Scientist: The target is an HTH arsR-type domain-containing protein from the Terrabacteria group: MDAVFRAMADPVRRILLDELASQGGQTLYELCVRLITNHAVGISRQGVSKHLSVLEEAGLIRVEADGRFRRHHLCLEPLTSGVAGWIAGLADGLPPQPPGQNEAEGQEP

The starting nanobody, numbered sequentially along its chain, is: QLQLVESGGGLVQPGGSLRLSCAASGFTLSDYSNAWVRQPHGKGLEYIATIFSSNGIIWYSDSVKGRFTISRDNAKNTLYLQMNSLKPEDTAMYYCAKTDEDDEEPYFKEYKGQGTQVTVSS

Co-folded model of the target and the binder:
Amino acid sequence: MDAVFRAMADPVRRILLDELASQGGQTLYELCVRLITNHAVGISRQGVSKHLSVLEEAGLIRVEADGRFRRHHLCLEPLTSGVAGWIAGLADGLPPQPPGQNEAEGQEP
Amino acid sequence: QLQLVESGGGLVQPGGSLRLSCAASGFTLSDYSNAWVRQPHGKGLEYIATIFSSNGIIWYSDSVKGRFTISRDNAKNTLYLQMNSLKPEDTAMYYCAKTDEDDEEPYFKEYKGQGTQVTVSS
Repeated sequence: MDAVFRAMADPVRRILLDELASQGGQTLYELCVRLITNHAVGISRQGVSKHLSVLEEAGLIRVEADGRFRRHHLCLEPLTSGVAGWIAGLADGLPPQPPGQNEAEGQEP
Repeated sequence: QLQLVESGGGLVQPGGSLRLSCAASGFTLSDYSNAWVRQPHGKGLEYIATIFSSNGIIWYSDSVKGRFTISRDNAKNTLYLQMNSLKPEDTAMYYCAKTDEDDEEPYFKEYKGQGTQVTVSS
């Protein structure tokens, strides 16, 4: 859980997760092209590679060898089971809320 | 000898169209990722359209999506960029690039041609 929160605390890493959610199986080159161009991230290729390593260590991505390509895939389980499970446990301890209130409850404003 | 030669640039009015060509020699374009990259004067490089060798997907930046079309003629070993609805902010030097995505540690390698100038002005 702590590693997941640390990995998520960087805006570039969140953009990388967004890209992999949009299209899985991207190589480093694909991610660099999209990150630099669509998100105006002024980062080196080595910087992107380092961010991917942090995400992998946190279990948020996995890397598949496909011949000469290294494909990066999003792993949501630490978020959907770990973090979401913890949040659901907190919500279970709260008083019942009006129906529209719960449906409008993002965790943010 | 490996070469990428861009052509088809020029001066065009806003709303106009241009078609860029990139003739490749010394290697087969379809074995690599092929990209159009532009550099506005005094600014950094921007990828605008790419055919990825890893999956065959064609990608466009948001700034050109719907207006520009990348294509490749493998028989002529030539990459194209059809540019429609041109805007002044499209003014840049346009480069053709090939990239070997063979991601052995640590890098991919990219080779660009000499570029062709596109100027969009009233």

Colleague: The structures and binding effects described here may be plausible, but all are predictions rather than measurements.

Scientist: What comes of putting leucine in place of the binder's Ser53 and glycine in place of Lys109?

Colleague: Predicted affinity is about the same, so the starting design remains our template. Leu53 rests against target Phe69, which serine only grazes, but Gly109 loses a faint contact with target Arg45, and contacts with target Arg68 and Gln46 disappear elsewhere.

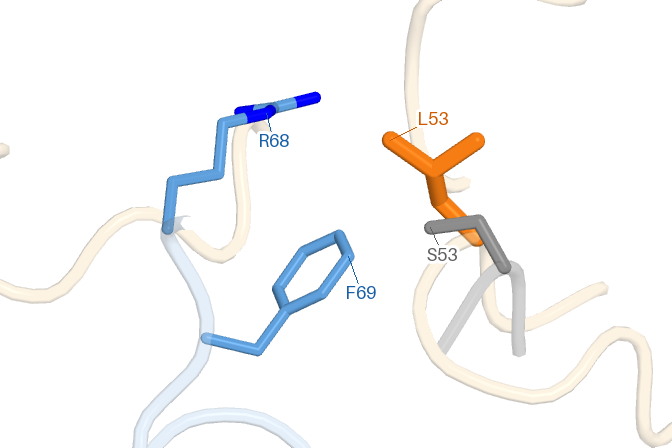
Leucine (orange) in place of Ser53 (gray), with target Arg68 and Phe69 (blue). Throughout, dashed lines are the polar contacts of just the one model drawn; the discussion ignores those that don't recur across predictions.

Scientist: And asparagine in place of Phe52, with aspartate in place of Pro106?

Colleague: That is a large predicted loss, with no reliable pose. In the template, Phe52 lies against target Tyr29, Glu30, Val33 and Arg34, while Pro106's backbone hydrogen-bonds to target Arg45. A small polar residue probably cannot cover that helix, though either edit could be responsible.

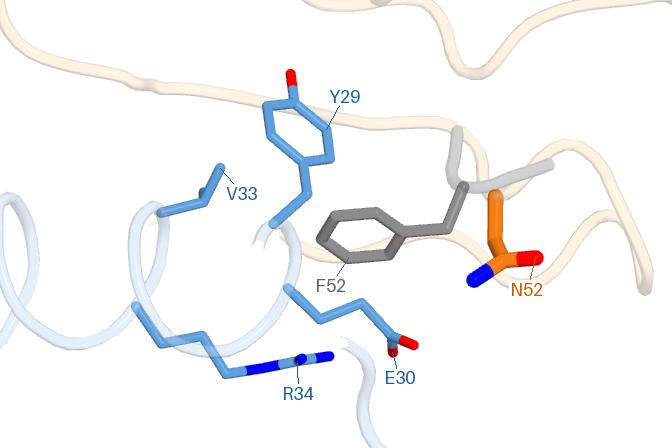
Asparagine in place of Phe52, overlaid on the earlier pose beside target Tyr29, Glu30, Val33 and Arg34.

Scientist: What about aspartate in place of both Asn55 and Glu101?

Colleague: The variant is predicted to bind worse, and its placement is uncertain. Asn55 hydrogen-bonds to target Glu30, which might repel an aspartate. Glu101 reaches target Thr27, Tyr29 and Phe69, so shortening it may also matter.

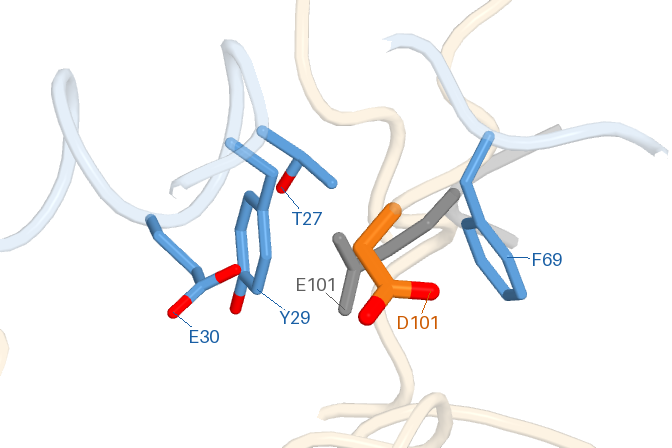
Aspartate in place of Glu101, overlaid on the earlier pose beside target Thr27, Tyr29, Glu30 and Phe69.

Scientist: How does glycine in place of Glu105 fare?

Colleague: Predicted affinity rises, and this becomes the template. The glutamate has no steady partner, whereas the backbones of Gly105 and binder Asp103 now hydrogen-bond to target Arg45. Binder Asp102 also gains a salt bridge with target Arg68, although some other contacts go. Glycine's flexibility may let the loop settle differently.

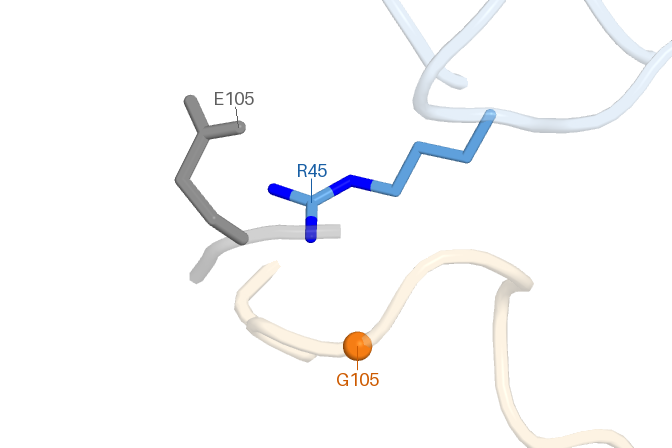
Glycine in place of Glu105 near target Arg45, with the old binder overlaid on the new pose.

Scientist: Next, isoleucine in place of the binder's Ser33 and threonine in place of Phe52?

Colleague: It is a far poorer predicted binder, without a dependable pose. Both original residues touch target Tyr29, and Phe52 also covers target Glu30 and Val33. Losing the ring is again a plausible cause, but its effect isn't isolated.

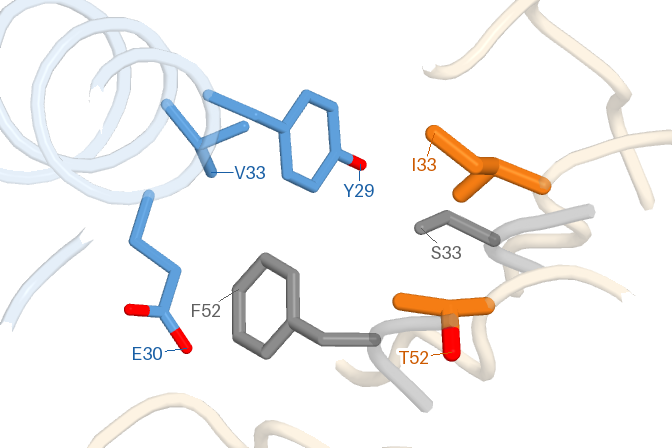
Threonine in place of Phe52 and isoleucine in place of Ser33, with target Tyr29, Glu30 and Val33.

Scientist: What does serine in place of Asn55 do?

Colleague: Predicted binding hardly changes, and the template keeps asparagine. Here Asn55 only brushes target Arg71, and serine, also small and polar, just skims target Glu30 and Arg71.

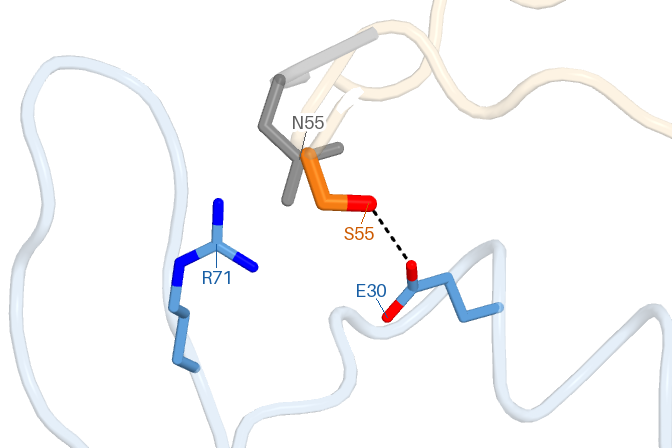
Serine in place of Asn55, with target Glu30 and Arg71.

Scientist: And leucine in place of Glu110?

Colleague: Predicted affinity falls. Glu110 makes only glancing contact with target Tyr29, and leucine finds no lasting partner. The cost may be indirect: despite new hydrogen bonds elsewhere, binder Tyr47 loses target Ile36 and Thr37, and binder Pro106 loses its backbone bond to target Gln46.

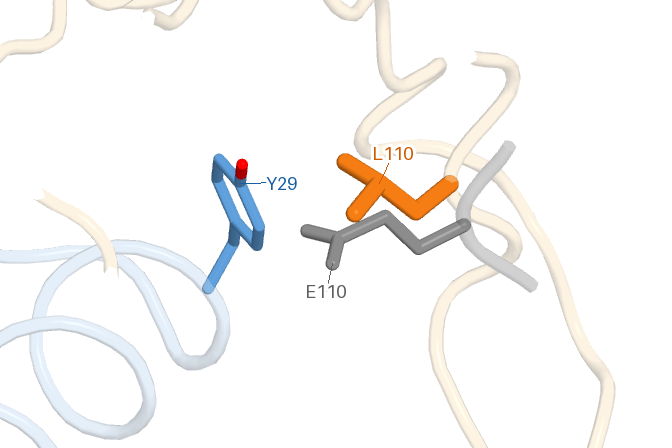
Leucine in place of Glu110, with target Tyr29.

Scientist: Suppose we put isoleucine in place of Ser54 and serine in place of Lys109?

Colleague: That design is predicted to bind far worse and cannot be placed with confidence. Ser54 sits against target Phe69, while Lys109 has no stable contact. A branched isoleucine might crowd that spot, though this step doesn't separate the edits.

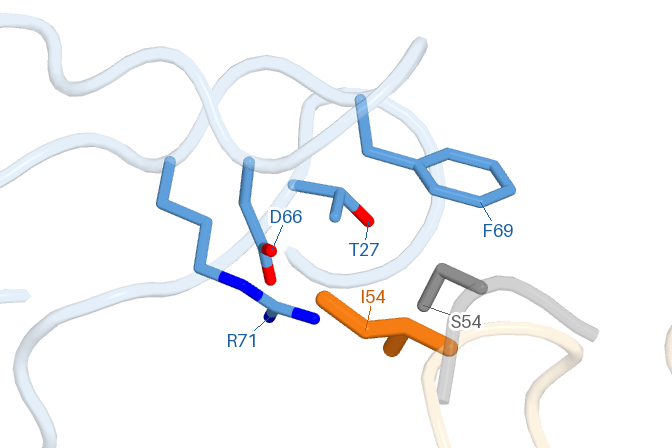
Isoleucine in place of Ser54, overlaid on the earlier pose beside target Thr27, Asp66, Phe69 and Arg71.

Scientist: What about phenylalanine in place of Asn55?

Colleague: Predicted affinity falls steeply, and no trustworthy pose emerges. Asparagine's faint contact with target Arg71 doesn't explain that. Since serine is tolerated, I infer that the position suits a small polar group better than a bulky ring.

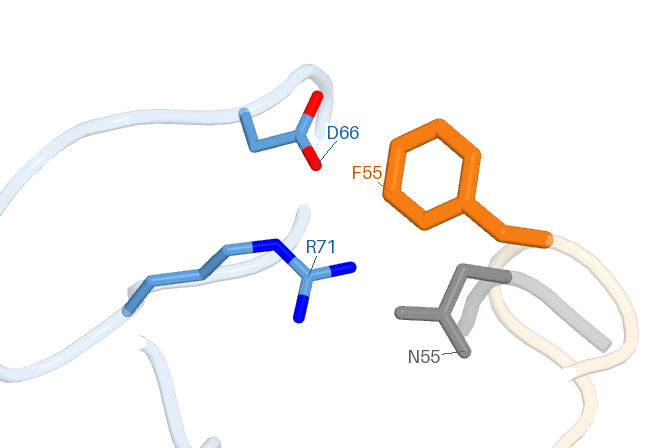
Phenylalanine in place of Asn55, overlaid on the earlier pose beside target Asp66 and Arg71.

Scientist: How does aspartate in place of Glu101 do by itself?

Colleague: It gives a predicted loss. Aspartate still touches target Tyr29 but gives up the hydrogen bond to target Thr27 and the contact with target Phe69. Binder Pro106 also loses backbone bonds to target Arg45 and Gln46. With charge unchanged, reach seems to matter.

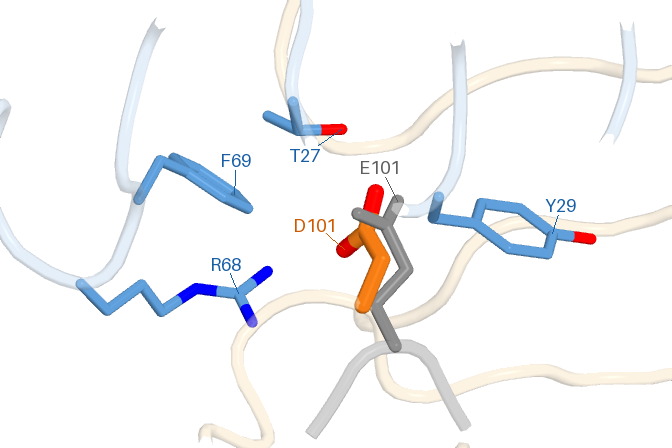
Aspartate in place of Glu101, with target Thr27, Tyr29, Arg68 and Phe69.

Scientist: And leucine in place of Trp59, together with glycine in place of Lys109?

Colleague: This is a better predicted binder, and both edits enter the template. Leucine meets the same target residues as tryptophan, Val33, Arg34 and Thr37, while position 109 still has no steady partner. Binder Thr50 now reaches target Val33, and the backbones of binder Tyr60 and Asp62 hydrogen-bond to target Asn38, though backbone bonds to target Thr37 and Arg45 are lost. Perhaps the smaller leucine lets that helix approach, but this step alone cannot assign credit.

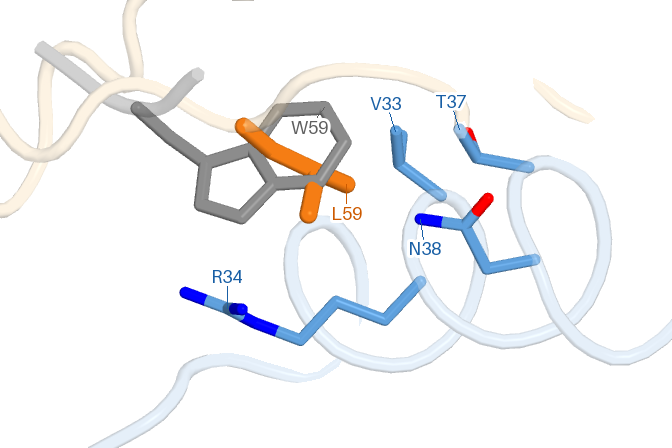
Leucine in place of Trp59, with target Val33, Arg34, Thr37 and Asn38.

Scientist: What happens with tryptophan back in place of Leu59, keeping Gly109?

Colleague: The predicted loss is large. Tryptophan touches the same helix residues and some older bonds return, but the new contacts of binder Thr50, Tyr60 and Asp62 vanish. This isolates position 59 and suggests that extra bulk holds its neighbours away from the target.

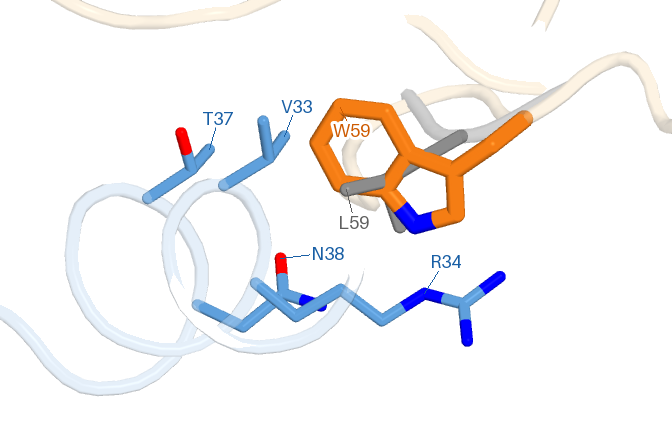
Tryptophan in place of Leu59, with target Val33, Arg34, Thr37 and Asn38.

Scientist: How about proline in place of Ser54?

Colleague: It is predicted to bind much worse. Proline stays against target Phe69 but loses the backbone hydrogen bond to target Arg71, and the same Thr50, Tyr60 and Asp62 contacts go. Its rigid ring, lacking an amide hydrogen, may distort the binder's loop.

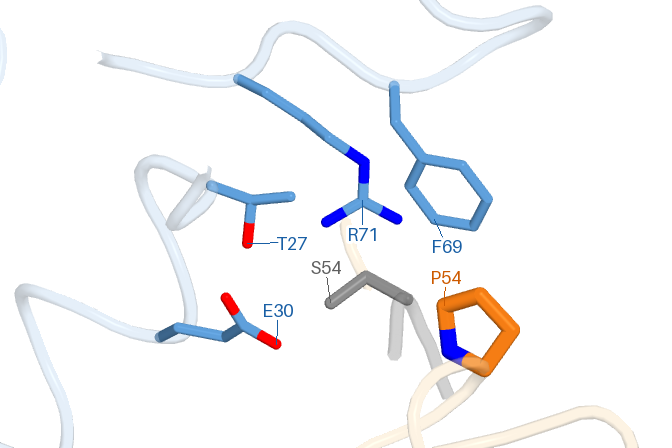
Proline in place of Ser54, with target Thr27, Glu30, Phe69 and Arg71.

Scientist: And leucine in place of Ser53, now on its own?

Colleague: That brings a predicted gain and joins the template. Serine merely skirts target Arg68 and Phe69, whereas leucine sets a hydrophobic surface against the Phe69 ring. The same edit, paired with Gly109, is neutral in the first step, so its value seems to depend on the surrounding interface.

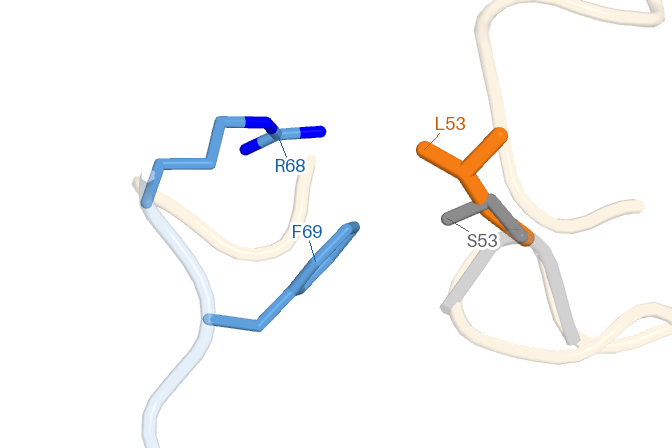
Leucine in place of Ser53, with target Arg68 and Phe69.

Scientist: What of tryptophan in place of both Glu101 and Phe108?

Colleague: The result is a poorer predicted binder. Position 101 trades target Tyr29 and Phe69 for Arg68, whose salt bridge with binder Asp102 disappears. Phe108 nestles among target Leu28, Tyr29, Cys32 and Arg45, but Trp108 holds no steady contact, perhaps because it is too large. Either edit could contribute.

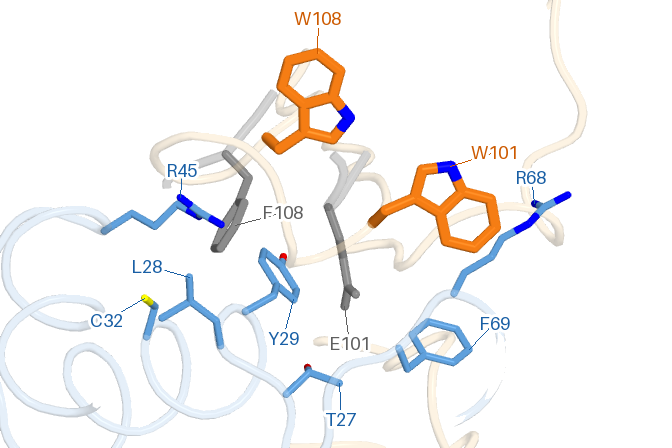
Tryptophan in place of Glu101 and Phe108, with target residues including Leu28, Tyr29, Cys32, Arg45, Arg68 and Phe69.

Scientist: And phenylalanine in place of the binder's Ser33, with leucine in place of Ile57?

Colleague: Predicted affinity falls sharply, leaving the pose unresolved. Ser33 lies against target Tyr29, while Ile57 only grazes target Gln23 and Arg34. Crowding at Tyr29 is plausible, but neither edit appears alone.

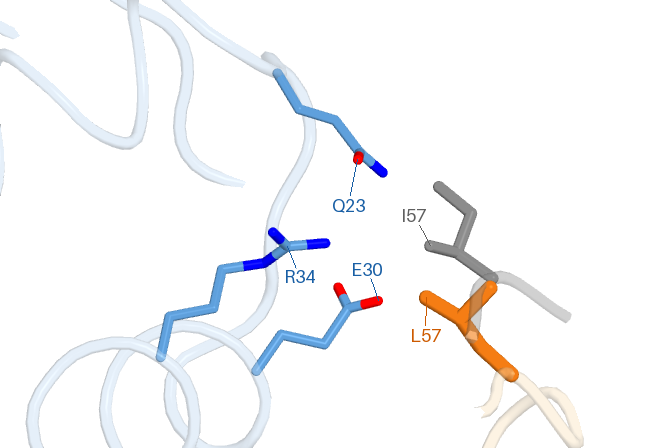
Leucine in place of Ile57, with target Gln23, Glu30 and Arg34.

Scientist: With Leu53 present, what does tryptophan in place of Leu59 do?

Colleague: It is again predicted to bind far worse, so leucine stays. Tryptophan still covers target Val33, Arg34 and Thr37, but binder Thr50 loses Val33, and binder Tyr60 and Asp62 lose target Asn38. Binder Glu101 also ends up near the like charge of target Glu30.

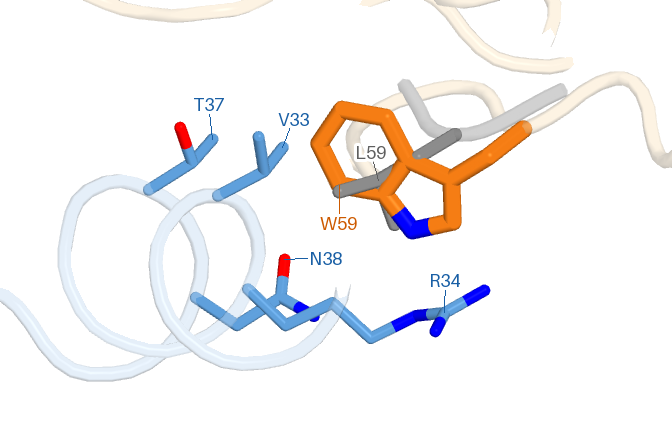
Tryptophan in place of Leu59, beside target Val33, Arg34, Thr37 and Asn38.

Scientist: Which design is best overall?

Colleague: The template carrying Leu53, Leu59, Gly105 and Gly109 is predicted to bind far better than the start, with moderate confidence in its interface: QLQLVESGGGLVQPGGSLRLSCAASGFTLSDYSNAWVRQPHGKGLEYIATIFLSNGIILYSDSVKGRFTISRDNAKNTLYLQMNSLKPEDTAMYYCAKTDEDDEGPYFGEYKGQGTQVTVSS

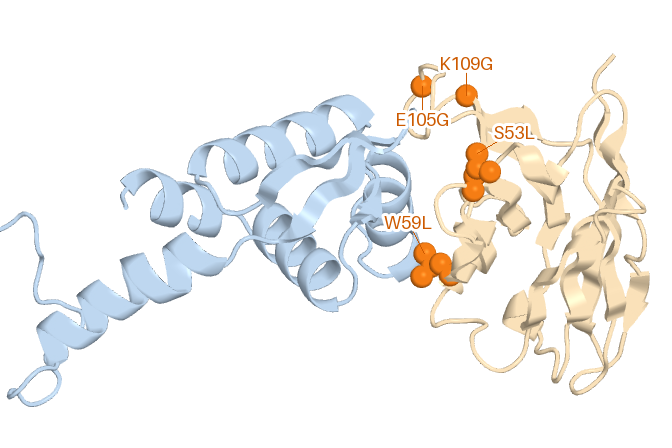
The final complex, with the target pale blue, the binder pale orange and side chains that differ from the start as orange spheres.

Scientist: So what does this target want from a binder?

Colleague: The predictions favor closely fitted hydrophobic cover along the target helix from Leu28 to Asn38. The binder supplies aromatic Phe52 and Phe108 around target Tyr29, Tyr47 against target Ile36, and a medium-sized Leu59 that seems to let nearby backbone reach target Asn38. Beside that helix, target Phe69 is met by the binder's hydrophobic Leu53, small Ser54 and long Glu101.

They also favor small polar residues at binder positions 54 and 55 to hydrogen-bond with target Glu30, acidic Asp102 opposite target Arg68, and flexible glycine at 105. They argue against tryptophan at 59, proline at 54, phenylalanine at 55, aspartate at 101 and leucine at 110. Enlarging binder Ser33 or replacing Phe52 or Phe108 also looks unfavorable, though that evidence comes only from paired edits.